A leucine on one of the target's helices sat where three side chains of the starting nanobody converged. The target was a YdgH/BhsA/McbA-like domain-containing protein, and the site also took in its N-terminal loop and a strand leading into a glycine-rich loop. All structures and outcomes here were computed rather than measured, so real binding may differ.

Target sequence: MQQFAKGSVPAGYSEIGHVSVSGQATLNDVEKALEAKAAELGGDAIVITAAGGDNKMHGNAIVYKADA

Starting nanobody (VHH): EVQLVESGGGLVQPGGSLTLSCAASGFTSDYYDDAWYRQAPGKKRELVAGITLFGNTNYMDSVKGRFTISRDNAKNSVYLQMNSLRAEDTAVYYCARYEFDRYSPYVYEHWGQGTLVTVSS

Residues are numbered sequentially along each chain, not by an antibody scheme. Every swap was made in the binder, and each trial was built on and compared with the best design so far.

## Trial 1: F54R

Following F54R, the binder was predicted to bind far less tightly. In CDR2, F54 had rested against the target's Q3, L27, E31 and I48. The variant could not be placed reliably, but a charged side chain probably suited the greasy L27 and I48 poorly, even with a glutamate nearby. F54 stayed.

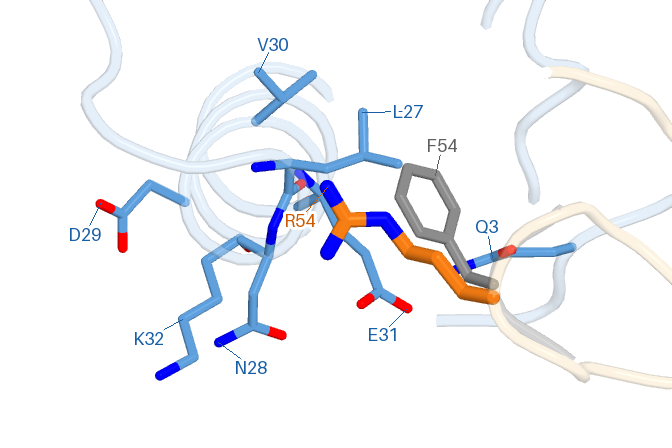
F54R laid onto the earlier pose, with the old side chain gray, the new one orange and target residues, including Q3, L27 and E31, blue. Dashes in these pictures mark polar contacts in a single prediction; the description keeps to bonds found in a majority of the models.

## Trial 2: F54N

The F54N variant was expected to bind far worse, and it too lacked a dependable pose. Asparagine is neutral, so charge alone could not explain both results. More likely, the patch around target L27 and I48 needed the broad nonpolar face of phenylalanine, which was retained.

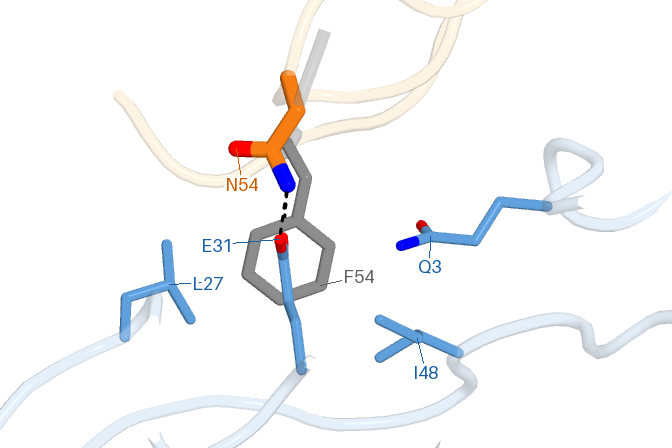
F54N beside target Q3, L27, E31 and I48.

## Trial 3: Y31V/F100G

With Y31V/F100G, the modelled binder held the target far less firmly. Y31 in CDR1 had covered target L27, G52 and M57, while F100 in CDR3 lay along the target strand at I48, T49 and A50. Both swaps removed packing surface, but with no reliable pose and two changes at once, neither could be singled out. Both were dropped.

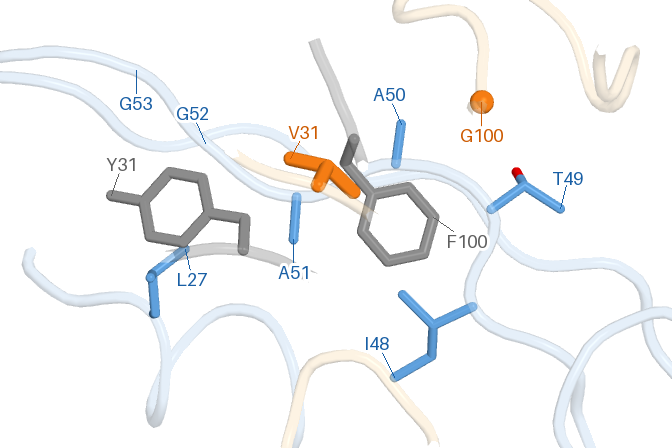
Y31V/F100G with target L27 and the stretch from I48 to G53.

## Trial 4: N56R/P105D

Following N56R/P105D, predicted binding was tighter. N56 in CDR2 had hydrogen-bonded to target Q3. Arginine gave up that bond but still lay against Q3, bonded to the backbone of target M1 and formed salt bridges with the target's helical E31 and E35.

In CDR3, P105 had only grazed the target, whereas aspartate packed against target A50 and hydrogen-bonded to target N60. Either swap could have helped by reaching unused polar partners, and the pair became the best design so far.

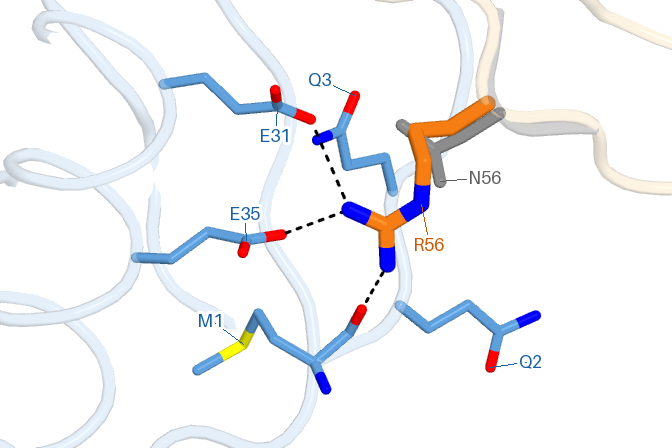
N56R among target M1, Q3, E31 and E35.

## Trial 5: T52I/R102H

The T52I/R102H variant was computed to bind far worse. In CDR2, isoleucine touched target Q3, F4 and A5 but could not make threonine's hydrogen bond to Q3. In CDR3, histidine replaced arginine's salt bridge to target D54 with a hydrogen bond, and a backbone bond to target G53 disappeared. Binder D33 also lost its bond to target K6. These polar losses may have added up, and neither swap was kept.

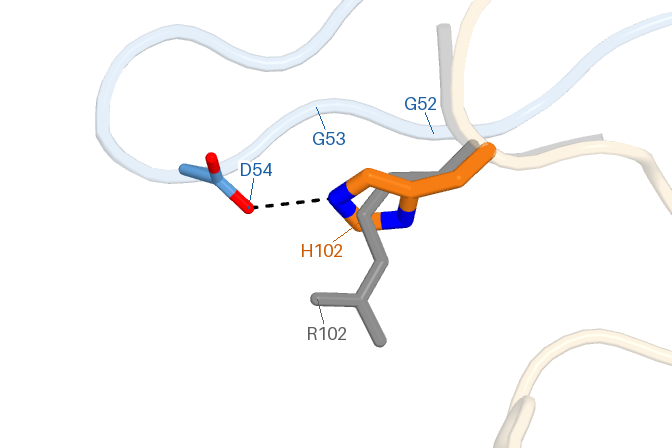
R102H next to target G52, G53 and D54.

## Trial 6: F100Y

With F100Y, the binder was expected to hold the target less firmly. The ring still lay on target I48, T49 and A50 and gained a hydrogen bond to the I48 backbone, while binder D105 came off A50. Burying a hydroxyl means stripping water from it, a cost the new bond may not have repaid. F100 remained.

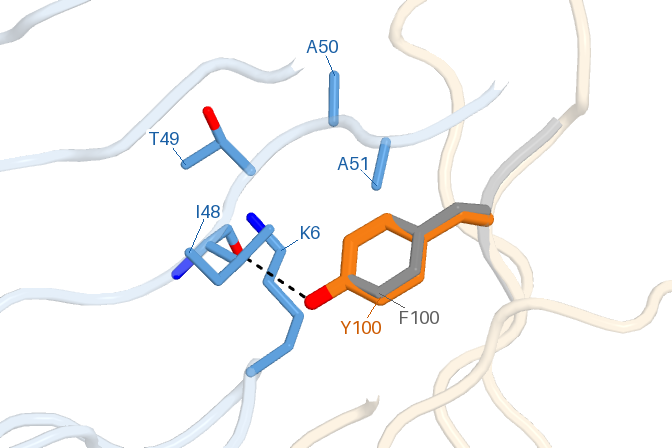
F100Y with target K6, I48, T49 and A50.

## Trial 7: Y98W

Following Y98W, the binder was predicted to bind about as tightly as the best design so far. Either ring at this CDR3 position leaned on target K6, although binder N58 lost its bond to the backbone of target A5. The larger ring found no new partner, and Y98 was kept.

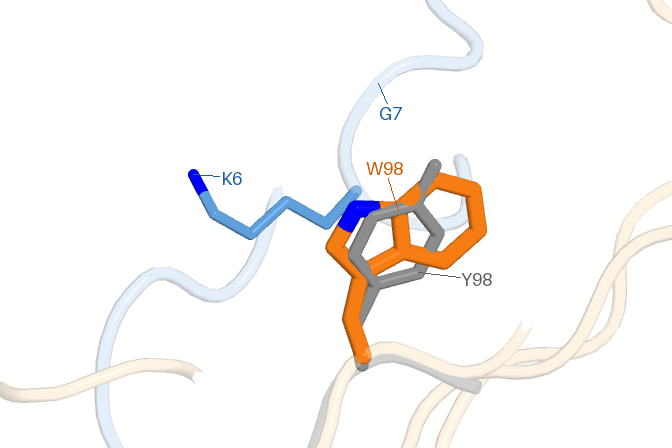
Y98W near target K6 and G7.

## Trial 8: L53Y/S104N

The L53Y/S104N variant bound worse in the prediction. L53 in CDR2 had spanned target L27 and I48, but tyrosine reached only L27, and binder Y31 traded its former contacts for target A51. In CDR3, S104 had brushed target H58, while asparagine made no lasting contact. Crowding near target L27 was plausible, though the swaps were never separated. Both were discarded.

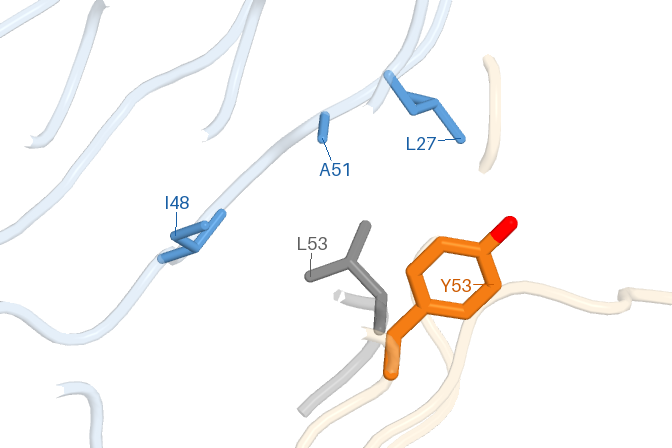
L53Y with target L27, I48 and A51.

## Trial 9: F100I

With F100I, the modelled binder held the target about as firmly. Isoleucine kept only target A50 of the ring's contacts, but the backbones of binder D101 and R102 gained hydrogen bonds to target A51 and H58, respectively, perhaps in compensation. Binder D105 left target A50 here too, so that loss alone was unlikely to explain the F100Y result. The design kept F100.

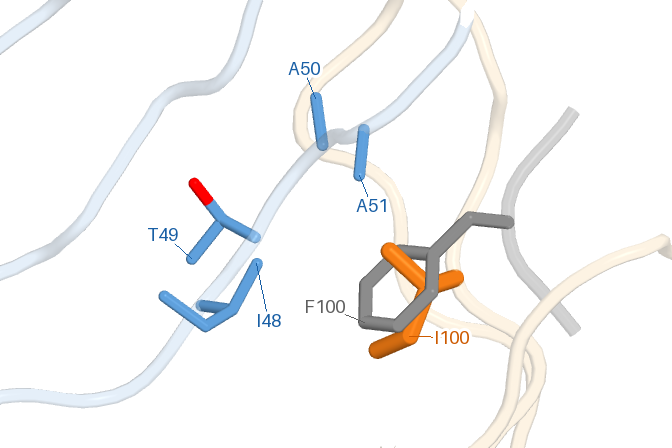
F100I along target I48, T49, A50 and A51.

## Trial 10: D33F

Following D33F, computed binding was less tight. D33 in CDR1 had touched target A5 and hydrogen-bonded to the backbone of target K6. Phenylalanine packed against target F4 and A5, but its ring could not supply that bond. The pose shifted, and new bonds from binder Y31 to target E31 and binder Y37 to target S8 apparently did not make up the difference. D33 stayed.

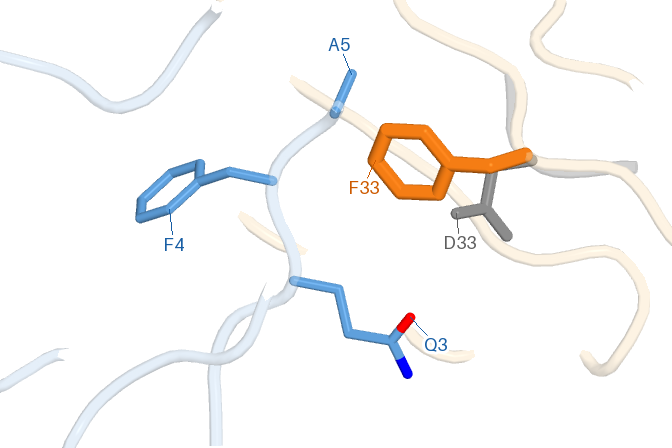
D33F beside target Q3, F4 and A5, with the old binder laid onto the new pose.

## Trial 11: R56L/F100I

The R56L/F100I variant was predicted to bind worse. Leucine still touched target Q3 but lost the bond to target M1 and the salt bridges to E31 and E35, while I100 again rested only on target A50. Since F100I alone had changed little, the likelier cause was removing arginine from the acidic helix. The pair was set aside.

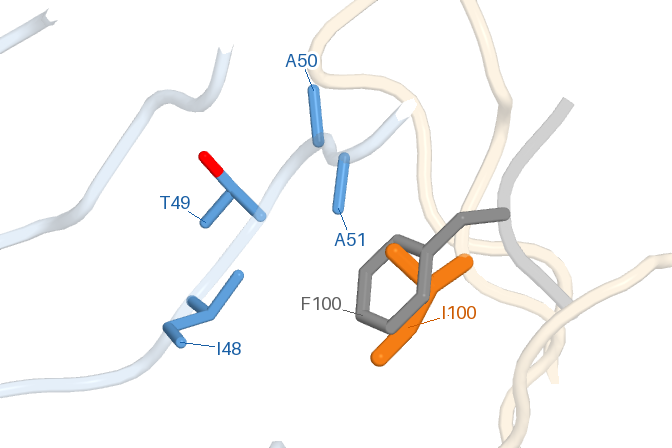
F100I against the target strand from I48 to A51.

## Trial 12: R56N/V107P

With R56N/V107P, the binder's expected hold was far weaker. Asparagine recovered its hydrogen bond to target Q3 at the expense of arginine's links to target M1, E31 and E35. In CDR3, V107 had packed against target K6, which proline scarcely reached. Proline also restricts the backbone and may have disturbed the loop, but its share of the loss was unknown. Neither swap went forward.

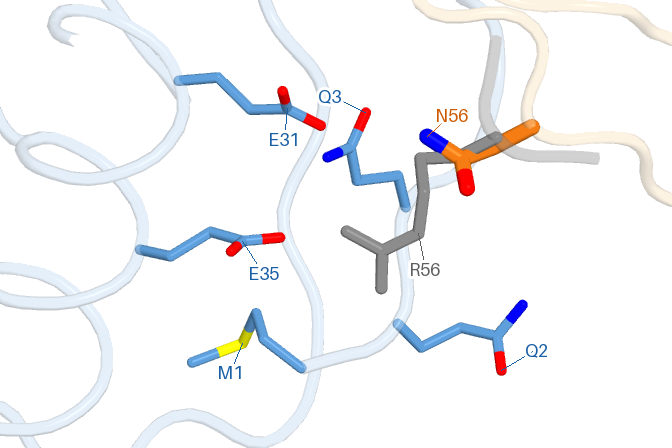
R56N with target M1, Q3, E31 and E35.

## Trial 13: Y31L

Following Y31L, the binder was predicted to bind more tightly. Leucine stayed on target L27 and let go of target G52 and M57. Meanwhile, binder R102 gained packing against G52 and a further hydrogen bond to the backbone of target G53. A compact nonpolar side chain may have covered L27 while leaving CDR3 room to settle. This became the best design so far.

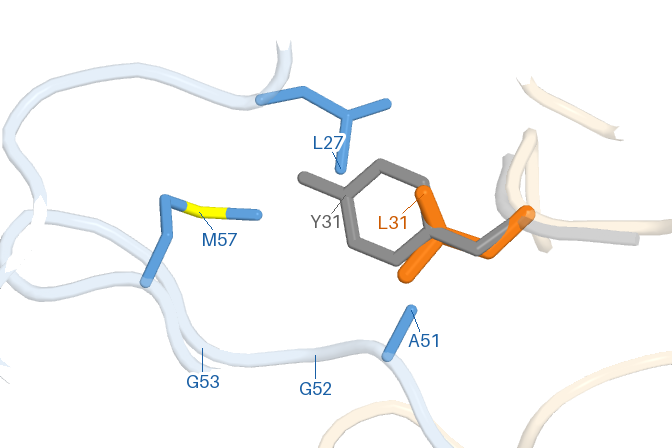
Y31L among target L27, G52, G53 and M57.

## Trial 14: R102F

The R102F variant was computed to bind worse. Phenylalanine lay against target G53 and D54, but the hydrogen bonds to G53 and the salt bridge to D54 were gone. Nonpolar contact seemed a poor substitute on a loop offering backbone groups and a negative charge, and R102 was retained.

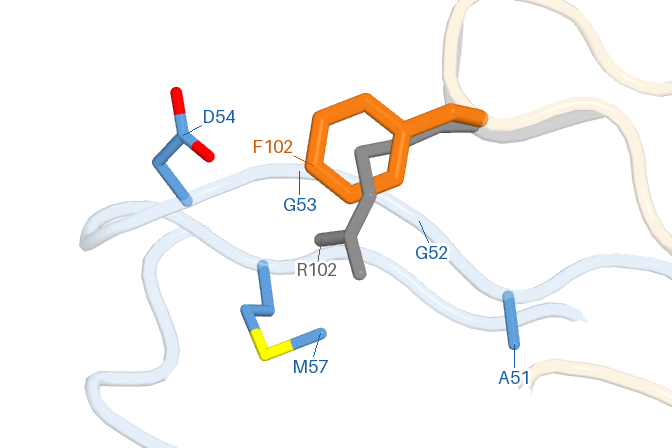
R102F beside target G52, G53 and D54.

## Trial 15: G50N

With G50N, the modelled binder held the target less firmly. G50 in CDR2 had hardly reached target A5, and asparagine packed against it. However, binder D33 and N58 lost their bonds to the backbone of target K6 and A5, respectively, and binder V107 came off K6. Glycine probably left space for the target's N-terminal loop to lie close, and it stayed.

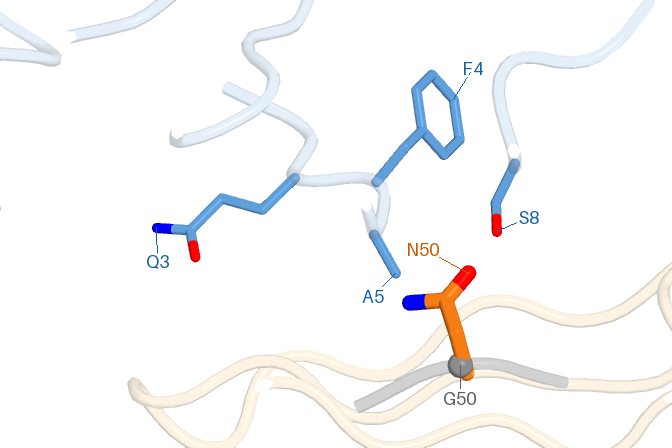
G50N near target Q3, F4, A5 and S8.

## Trial 16: D33W/Y103L

Following D33W/Y103L, predicted binding was far less tight, and no trustworthy pose emerged. D33 had bonded to the backbone of target K6, and Y103 in CDR3 to target D54. The swaps removed polar partners from two parts of the site, though their separate effects could not be told apart. Both were dropped.

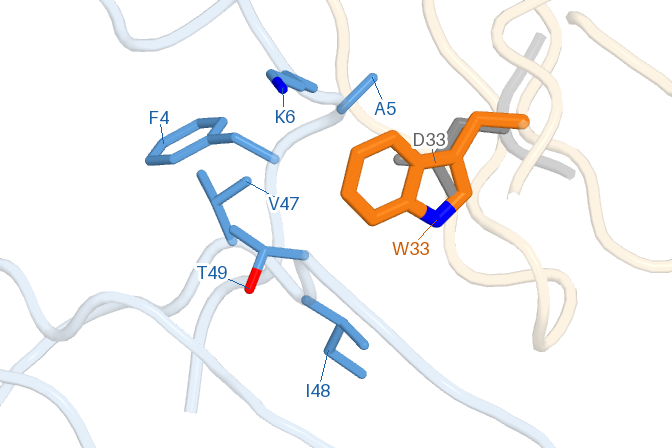
D33W with target F4, A5, K6 and I48.

## Trial 17: R102G

The R102G variant was expected to bind worse. Glycine only skimmed target A51, G52, G53 and H58. The salt bridge to target D54 vanished, as did the backbone-to-backbone bond with G53, suggesting that arginine's side chain had helped position its own main chain. R102 remained.

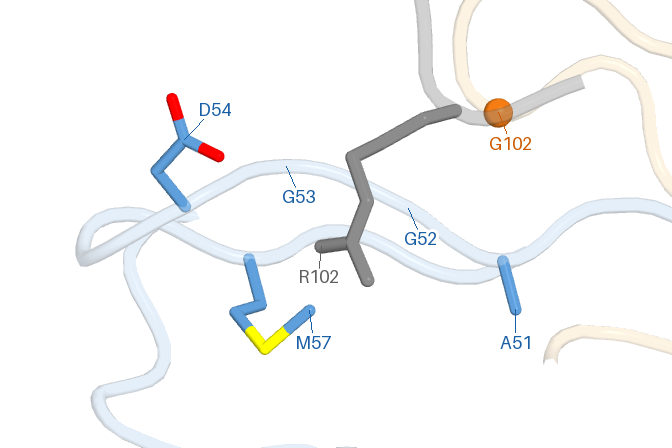
R102G alongside target A51, G52, G53 and D54.

## Trial 18: R102Y

With R102Y, the binder held the target less firmly in the prediction. Tyrosine preserved the packing and backbone pairing with target G53, but lost the additional bond to G53, the contact with target G52 and the salt bridge to target D54. Backbone pairing alone thus seemed insufficient, and arginine was kept again.

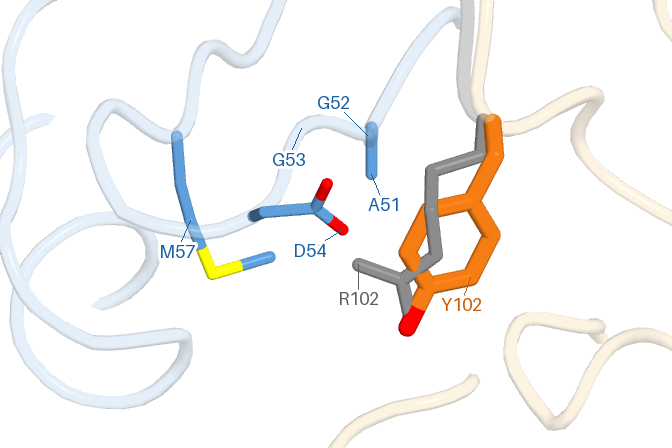
R102Y near target G52, G53, D54 and M57.

## Trial 19: T52N

Following T52N, the binder was predicted to bind more tightly. Asparagine kept a hydrogen bond to target Q3 and packed against target A5 instead of Q3 and F4, while binder F54 lost its contact with Q3. These small changes did not clearly explain the gain. The swap was carried forward.

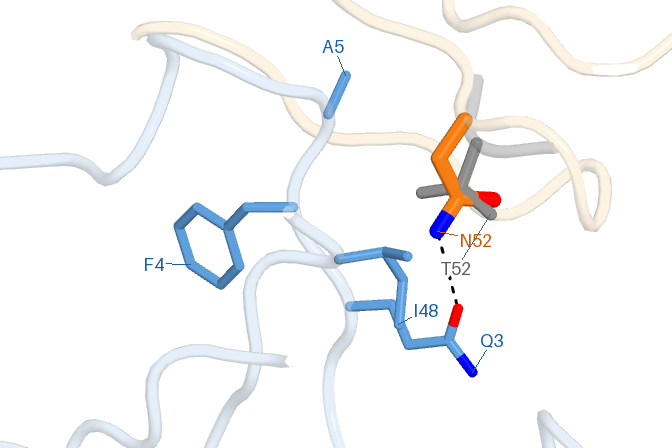
T52N with target Q3, F4, A5 and I48.

## The final design

The best design overall carried Y31L/T52N/N56R/P105D. It was predicted to bind far better than the starting nanobody, with a confidently modelled interface.

Final sequence: EVQLVESGGGLVQPGGSLTLSCAASGFTSDLYDDAWYRQAPGKKRELVAGINLFGRTNYMDSVKGRFTISRDNAKNSVYLQMNSLRAEDTAVYYCARYEFDRYSDYVYEHWGQGTLVTVSS

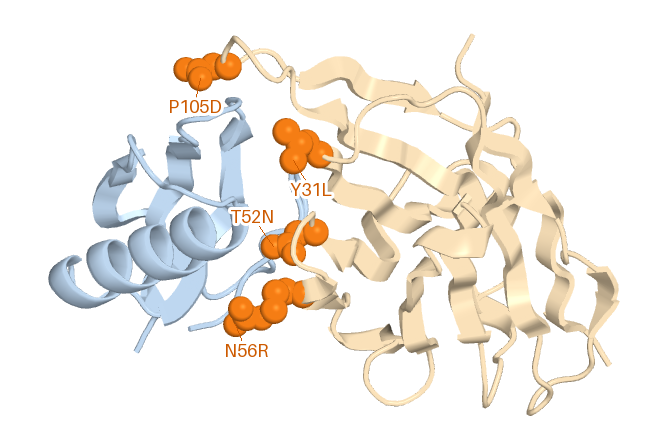
The whole final complex, with the target pale blue, the binder pale orange and side chains that differ from the start as orange spheres.

## What this target wants from a binder

The predictions favored nonpolar cover for target L27 and I48, supplied by binder L31, L53 and F54. Charged or polar replacements for F54 were especially costly. Along the target strand, binder position 100 accepted phenylalanine or isoleucine but fared worse with tyrosine.

Around that patch, they favored arginine at binder position 56, facing target E31 and E35, and at position 102, facing target G53 and D54. Binder Y103 and D105 added hydrogen bonds to target D54 and N60, though neither was tested alone. The target's N-terminal loop was best matched by compact polar side chains at binder D33, N52 and N58, space at G50, and packing from Y98 and V107.

The predictions argued against adding bulk at binder positions 33 or 50 and against giving up either arginine. They also cautioned against judging a swap by its new contacts alone, since gains at one position often came with losses at its neighbors.